The starting design was a 75-residue minibinder against a photosynthetic complex assembly protein from Rhodomicrobium. All structures and effects described here come from computer prediction, not measurement, and real binding may differ.

Target sequence: MARRPDLPDYLQDGFILPYSRTEVPRFHVLAFISAATFAAWLTWGYELLSITAILAGCSAYYFFPFTESRPRLGANQYGLFIDGLGLIAWRSIGELTFVSFSVRTLDMEELHIKLREPLGRALIADWRRLPIWRLLMRLPWKMGHDGIIRINLQPFEPPGEEIAKTMERMWKFYR

Starting binder: QPYRYLKDLPNPAEAIMAMIFVAWENGLSYSPAEYVEEMLSNPEKYQDALRRYREYRRAEENPFLYFFYFFFRRR

The predicted pose of the binder on its target:
Amino acid sequence: MARRPDLPDYLQDGFILPYSRTEVPRFHVLAFISAATFAAWLTWGYELLSITAILAGCSAYYFFPFTESRPRLGANQYGLFIDGLGLIAWRSIGELTFVSFSVRTLDMEELHIKLREPLGRALIADWRRLPIWRLLMRLPWKMGHDGIIRINLQPFEPPGEEIAKTMERMWKFYR
Amino acid sequence: QPYRYLKDLPNPAEAIMAMIFVAWENGLSYSPAEYVEEMLSNPEKYQDALRRYREYRRAEENPFLYFFYFFFRRR
Repeated sequence: MARRPDLPDYLQDGFILPYSRTEVPRFHVLAFISAATFAAWLTWGYELLSITAILAGCSAYYFFPFTESRPRLGANQYGLFIDGLGLIAWRSIGELTFVSFSVRTLDMEELHIKLREPLGRALIADWRRLPIWRLLMRLPWKMGHDGIIRINLQPFEPPGEEIAKTMERMWKFYR
Repeated sequence: QPYRYLKDLPNPAEAIMAMIFVAWENGLSYSPAEYVEEMLSNPEKYQDALRRYREYRRAEENPFLYFFYFFFRRR
């Protein structure tokens, strides 16, 4: 494919995003709490300490992906990449919408993807077959009963609005 | 020159995913078009990219390989 010099580089080169490094302490804090309460349980024997250690440990396990330096979200000329889901062909995307809302003190930034066809046919590469221990970890995506794929943009370093705008521009160009 | 187009590869979906993974290993700014041309013209680079991608995928399927891979860094 020939490079178009009249287009921005991000439209032609694609991009790949890991989770922000600022999310890593969430895993470490929870892991430390789990280890500390486990050690305290061994010392004093209070059952509440063991329950706390288990809950903190399960929470740390869920957030383990924040410690991994791996691709989580991306886009290129072939499609939209989502870790744990795969690569969605641009032609299979019917709507691509950025949604921002607040729940209590939390700001939520989501990319909503509505497909023109069933997910199985929309995926150029299917990454959905995950072992159970990976399914219990945080994924960047979820799918509701309405069939809309929701991508959580909050854990990424670029603002979610910028990610969504870039994705929309690529979708409109490559679809 | 073994292949002309990406679609001519034996497993084009896997090749696309290998391209994403290799781009990640080499940094986030690369030209996908130039990388695809390199892979199509050089079977050794294509097979190396597939091997690295398949190692990454295999690490996700085995709990011992997964935690070893992501705690001790793959080189």

The binder's helix 1 lay across a largely hydrophobic patch that included target I16, Y78, F81, L87 and I124. Helix 3 met target W127, R70 and R134, and helix 4 rested against target F64, W133 and M137. Each step mutated the parent sequence, meaning the best design up to that point. Residues below belong to the binder unless marked as the target's.

Step 1 made E60D in helix 3, which was predicted to strengthen binding. Like the glutamate, the aspartate formed salt bridges with target R70 and R134 and sat near the like-charged target D83. It also touched target L130, while W24 lost contact with target I16. The shorter acid may have fitted better between the arginines, though the contacts changed little. E60D was carried forward.

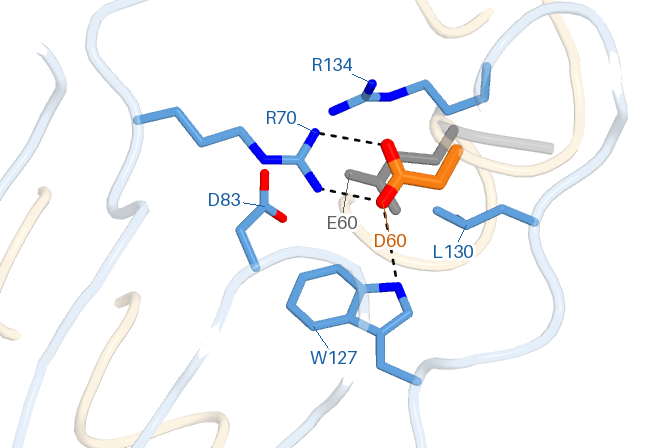
E60D near target R70, D83, L130 and R134, with the old side chain in gray, the new one in orange and target residues in blue. Dashes in these pictures mark polar contacts in a single prediction; some don't hold up in repeat predictions, and the text doesn't count them.

Step 2 combined R57V in helix 3 with F67I in helix 4, and predicted binding weakened sharply. R57 had lain against target W127, and F67 against target F64 and M137. Neither branched replacement kept a steady contact, probably for lack of reach. W24 also lost its hydrogen bond to the backbone of target S69. Both mutations were dropped.

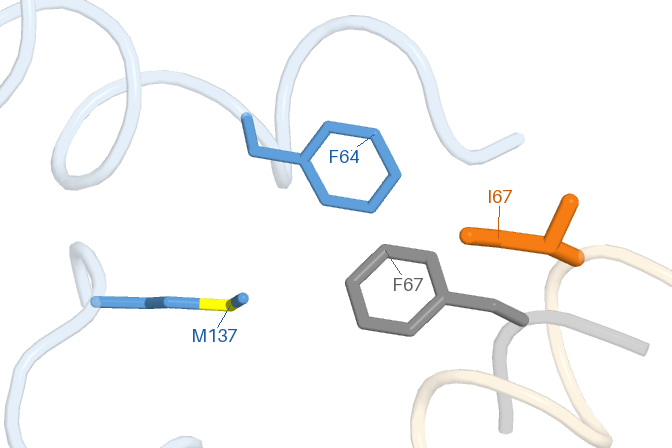
F67I beside target F64 and M137.

In step 3, the loop mutations D8N and S31M were predicted to strengthen binding. Position 8 had no steady target contact either way. S31 had only grazed target R3 and D13, whereas the longer, nonpolar methionine settled against target N76 and Y78. Nearby, S29 gained a backbone-to-backbone hydrogen bond with target I16, and Y3 reached target Y78, although M19 and P32 lost contacts. M31 was the likelier contributor, but it was not tested alone. Both mutations joined the parent sequence.

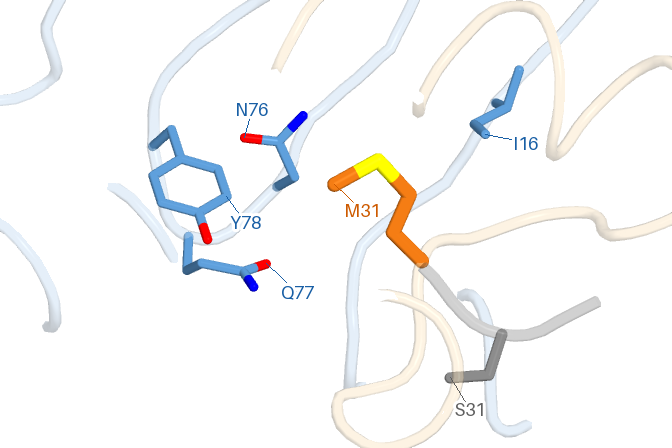
S31M near target I16, N76 and Y78, with the old binder overlaid on the new pose.

Step 4 paired M17L in helix 1 with Y66F in helix 4, giving much weaker predicted binding. Leucine kept methionine's contacts with target F81, A125 and W127 but missed target L87. Lacking a hydroxyl, F66 could not hydrogen-bond to target E68, and it also left target W133. Either conservative swap could have been costly, and neither was kept.

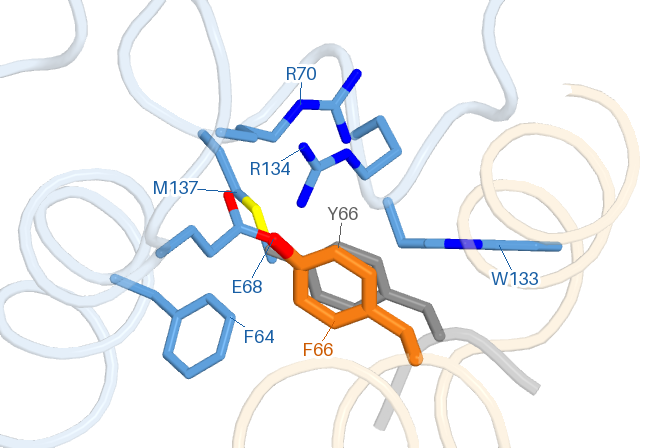
Y66F among target F64, E68, W133, R134 and M137.

Step 5 introduced I16V, M17Q and F67H, which together were predicted to weaken binding greatly. The smaller V16 held target L87 but lost target Y78. Q17 hydrogen-bonded to target W127 while giving up target F81 and L87. H67 traded target F64 and M137 for target W133 and a hydrogen bond to target Y61. The new polar contacts apparently did not repay the lost hydrophobic ones, and the parent sequence stood.

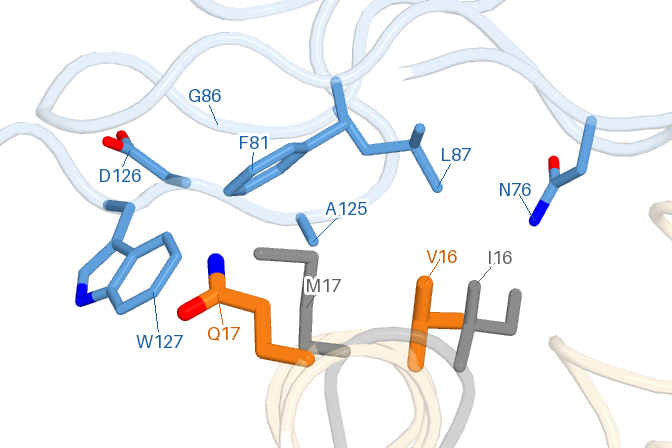
M17Q and I16V near target F81, L87, A125 and W127.

Step 6 tried S29F in a loop and Y53M in helix 3. Predicted binding fell steeply. F29 preserved the backbone hydrogen bond to target I16, but its ring added no steady contact, and nearby M31 shifted from target Y78 toward target G14 and I16. M53 still touched target W127 without the tyrosine's hydrogen bond to it. Either the lost bond or the shifted loop may have been responsible. The pair was discarded.

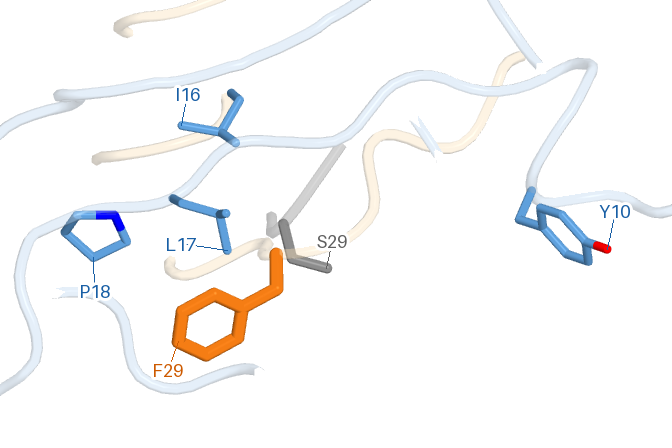
S29F near target Y10, I16, L17 and P18.

With I20V in helix 1 and E61R in helix 3, step 7 was predicted to weaken binding. I20 had reached target I16, P71 and F81, and valine, one carbon smaller, kept only the first. E61 had merely brushed target P131 and W133, while arginine lay against target R129 and hydrogen-bonded to its backbone. That peripheral gain seemingly failed to offset looser packing under helix 1, and neither mutation was retained.

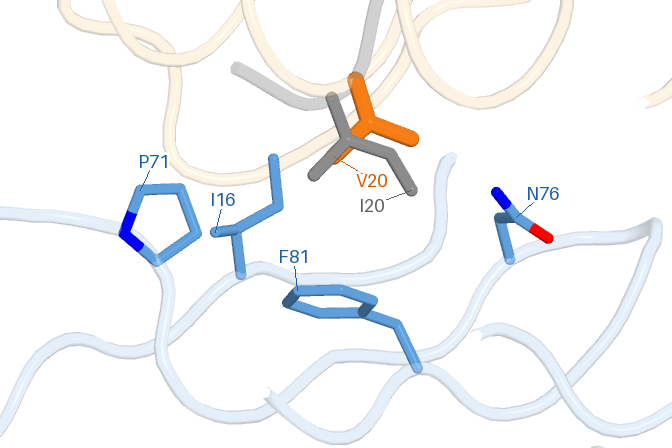
I20V facing target I16, P71 and F81.

Step 8 made L6V in the N-terminal loop and E61P in helix 3, and the expected result was far weaker binding. Valine scarcely reached target Y78, which leucine had covered. The backbone at P61 accepted hydrogen bonds from target W133 and R134, but Y66 lost target W133 and its hydrogen bond to target E68. Proline restricts the backbone and may have repositioned helix 4. The parent sequence was unchanged.

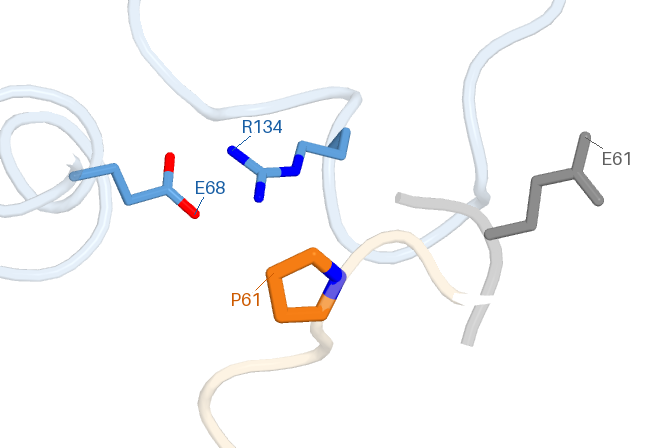
E61P near target E68 and R134, with the old binder overlaid on the new pose.

Step 9 brought A33E and M39I in helix 2 together with H75 in place of the C-terminal arginine (R75H), and was predicted to strengthen binding. None of the original residues had a steady target contact, and afterward only E33 came close, skimming target Q77. Elsewhere, Y30 gained target G14 and Y56 gained target R70, while I20 lost target P71 and W24 lost target P18. These contacts offered no clear explanation. All three mutations were carried forward.

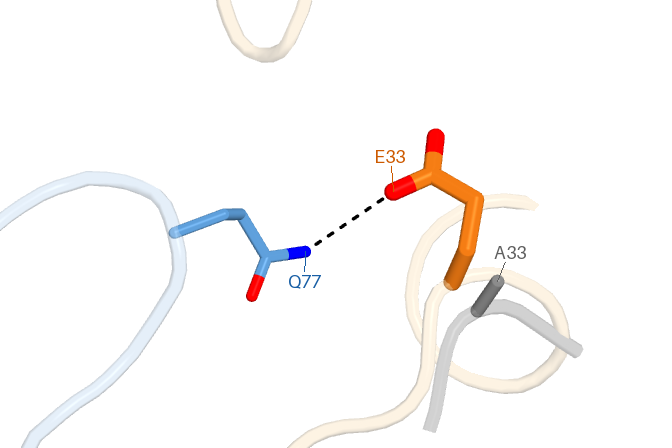
A33E beside target Q77.

In step 10, A13Y in helix 1 and P63L in helix 4 weakened predicted binding substantially. Alanine had nestled against target I124 and A125, but tyrosine touched only I124, suggesting too little room for a ring. L63 contacted target W133 just as proline had, while D60 ended up near the like-charged target D83. Both mutations were set aside.

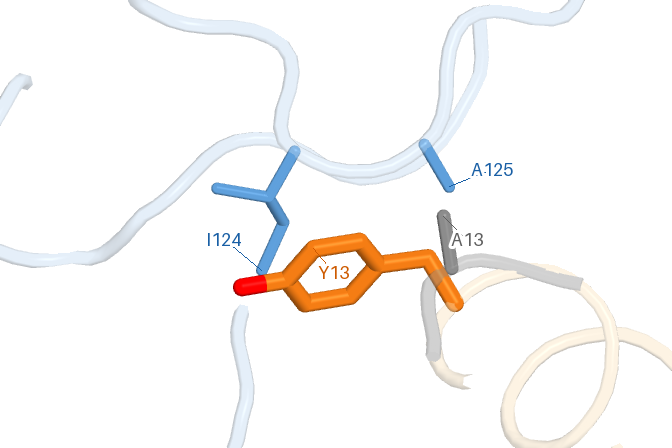
A13Y next to target I124 and A125.

Step 11 tested Y66F alone, which was predicted to weaken binding. Removing the hydroxyl cost the hydrogen bond to target E68, along with contacts to target W133 and R134. The ring kept only target F64 and M137, and neighboring F67 lost target M137. The hydroxyl therefore seemed to hold the ring in place within this patch. Tyrosine stayed.

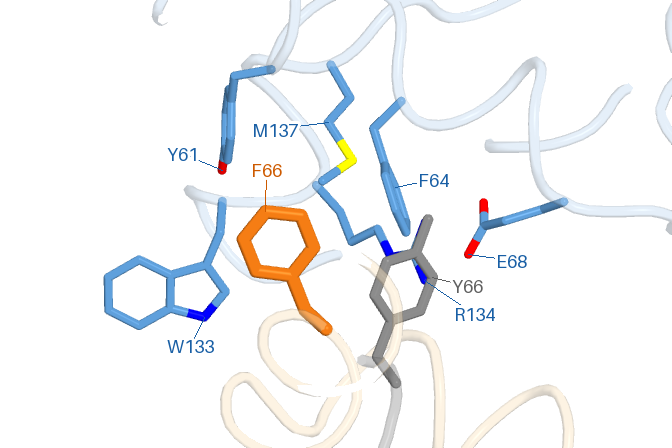
Y66F with target F64, E68, W133, R134 and M137.

Step 12 combined Y53R with P63N, for a large predicted loss of binding strength. Arginine lay against target W127 but, like methionine earlier, made no hydrogen bond to it. N63 kept target W133 and added target R134 and a hydrogen bond to target E68. Far along the chain, P2 lost its hold on target Q77 and Y78, hinting at a wider shift in the pose. Neither mutation was adopted.

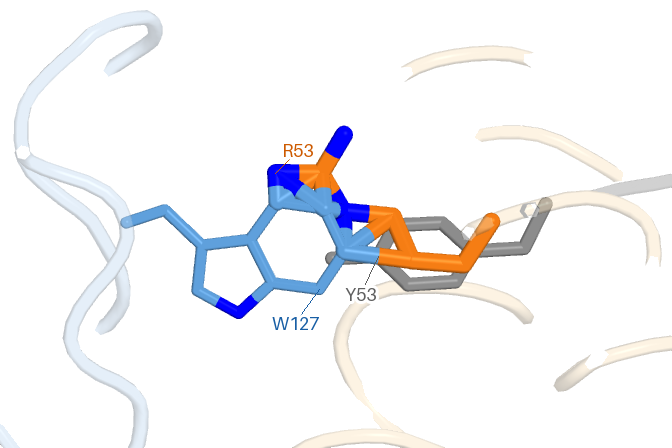
Y53R beside target W127.

Step 13 made P2V, Y53M and P63W, and binding was predicted to be much weaker. P2 had touched target Q77, Y78 and Y174, with a backbone hydrogen bond to target Y78, which valine only grazed. M53 again lacked the hydrogen bond to target W127. The bulky W63 spread over target Y61, F64, W133 and M137, apparently displacing Y66 from target F64 and E68. All three were dropped.

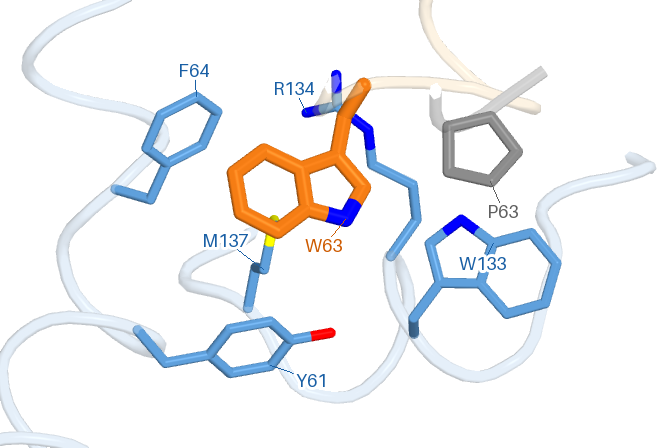
P63W among target Y61, F64, W133 and M137.

In step 14, Y3F in the N-terminal loop and I16L in helix 1 were predicted to weaken binding severely. F3 still touched target Y78, and L16 still touched target Y78 and L87. The only loss was between Y56 and target R70, so the contacts did not account for a drop this large. The parent sequence was kept.

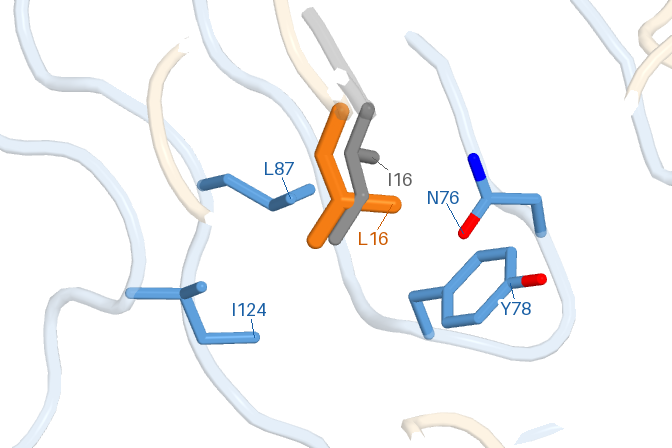
I16L near target N76, Y78, L87 and I124.

Step 15 made F21Y in helix 1, and predicted binding weakened. The ring stayed against target P71, F81 and W127, and the new hydroxyl hydrogen-bonded to target R70. One possible explanation is that burying a polar group in this mostly nonpolar site cost more than the bond returned. Phenylalanine was retained.

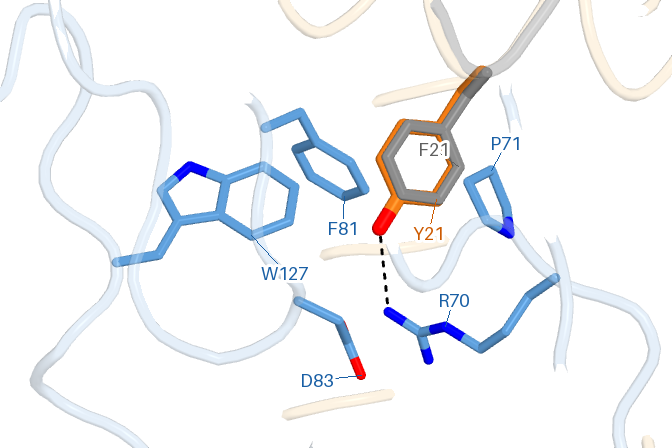
F21Y among target R70, P71, F81, D83 and W127.

The best design overall came from step 9 and carried D8N, S31M, A33E, M39I, E60D and R75H. It was predicted to bind far more strongly than the starting design, with a confidently modelled interface.

Final binder: QPYRYLKNLPNPAEAIMAMIFVAWENGLSYMPEEYVEEILSNPEKYQDALRRYREYRRADENPFLYFFYFFFRRH

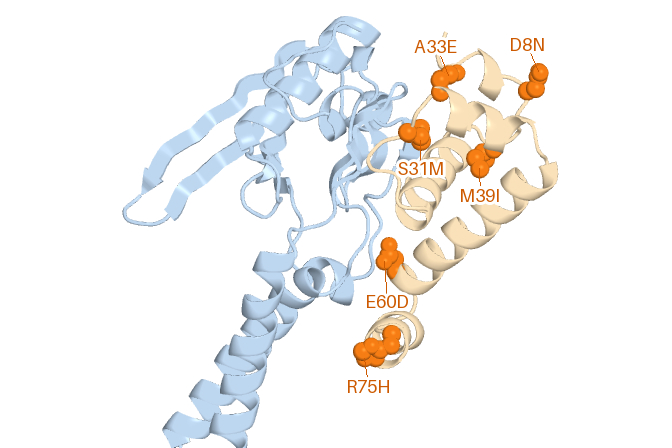
The final complex, with the target in pale blue, the binder in pale orange and side chains that differ from the start as orange spheres.

For this target, the predictions favor a closely fitted nonpolar face on helix 1: a small A13 against target I124 and A125, then I16, M17, I20, F21 and W24 across the patch around target F81, L87 and P71. They favor surrounding target Y78 with P2, Y3, L6 and M31, while the backbone of S29 pairs with target I16. Helix 3 did best with Y53 hydrogen-bonded to target W127, a long R57 alongside it, and the short acid D60 bridging target R70 and R134. Helix 4 did best with P63 against target W133, aromatic residues at 66, 67 and 70 over target F64, and the Y66 hydroxyl bonded to target E68.

The predictions argue most directly against removing that hydroxyl or adding one at position 21. With less certainty, since these mutations came in groups, they also disfavor shortening side chains that reach the target, adding bulk at 13 or 63, replacing Y53, and trading hydrophobic contact at 17 or 67 for a hydrogen bond.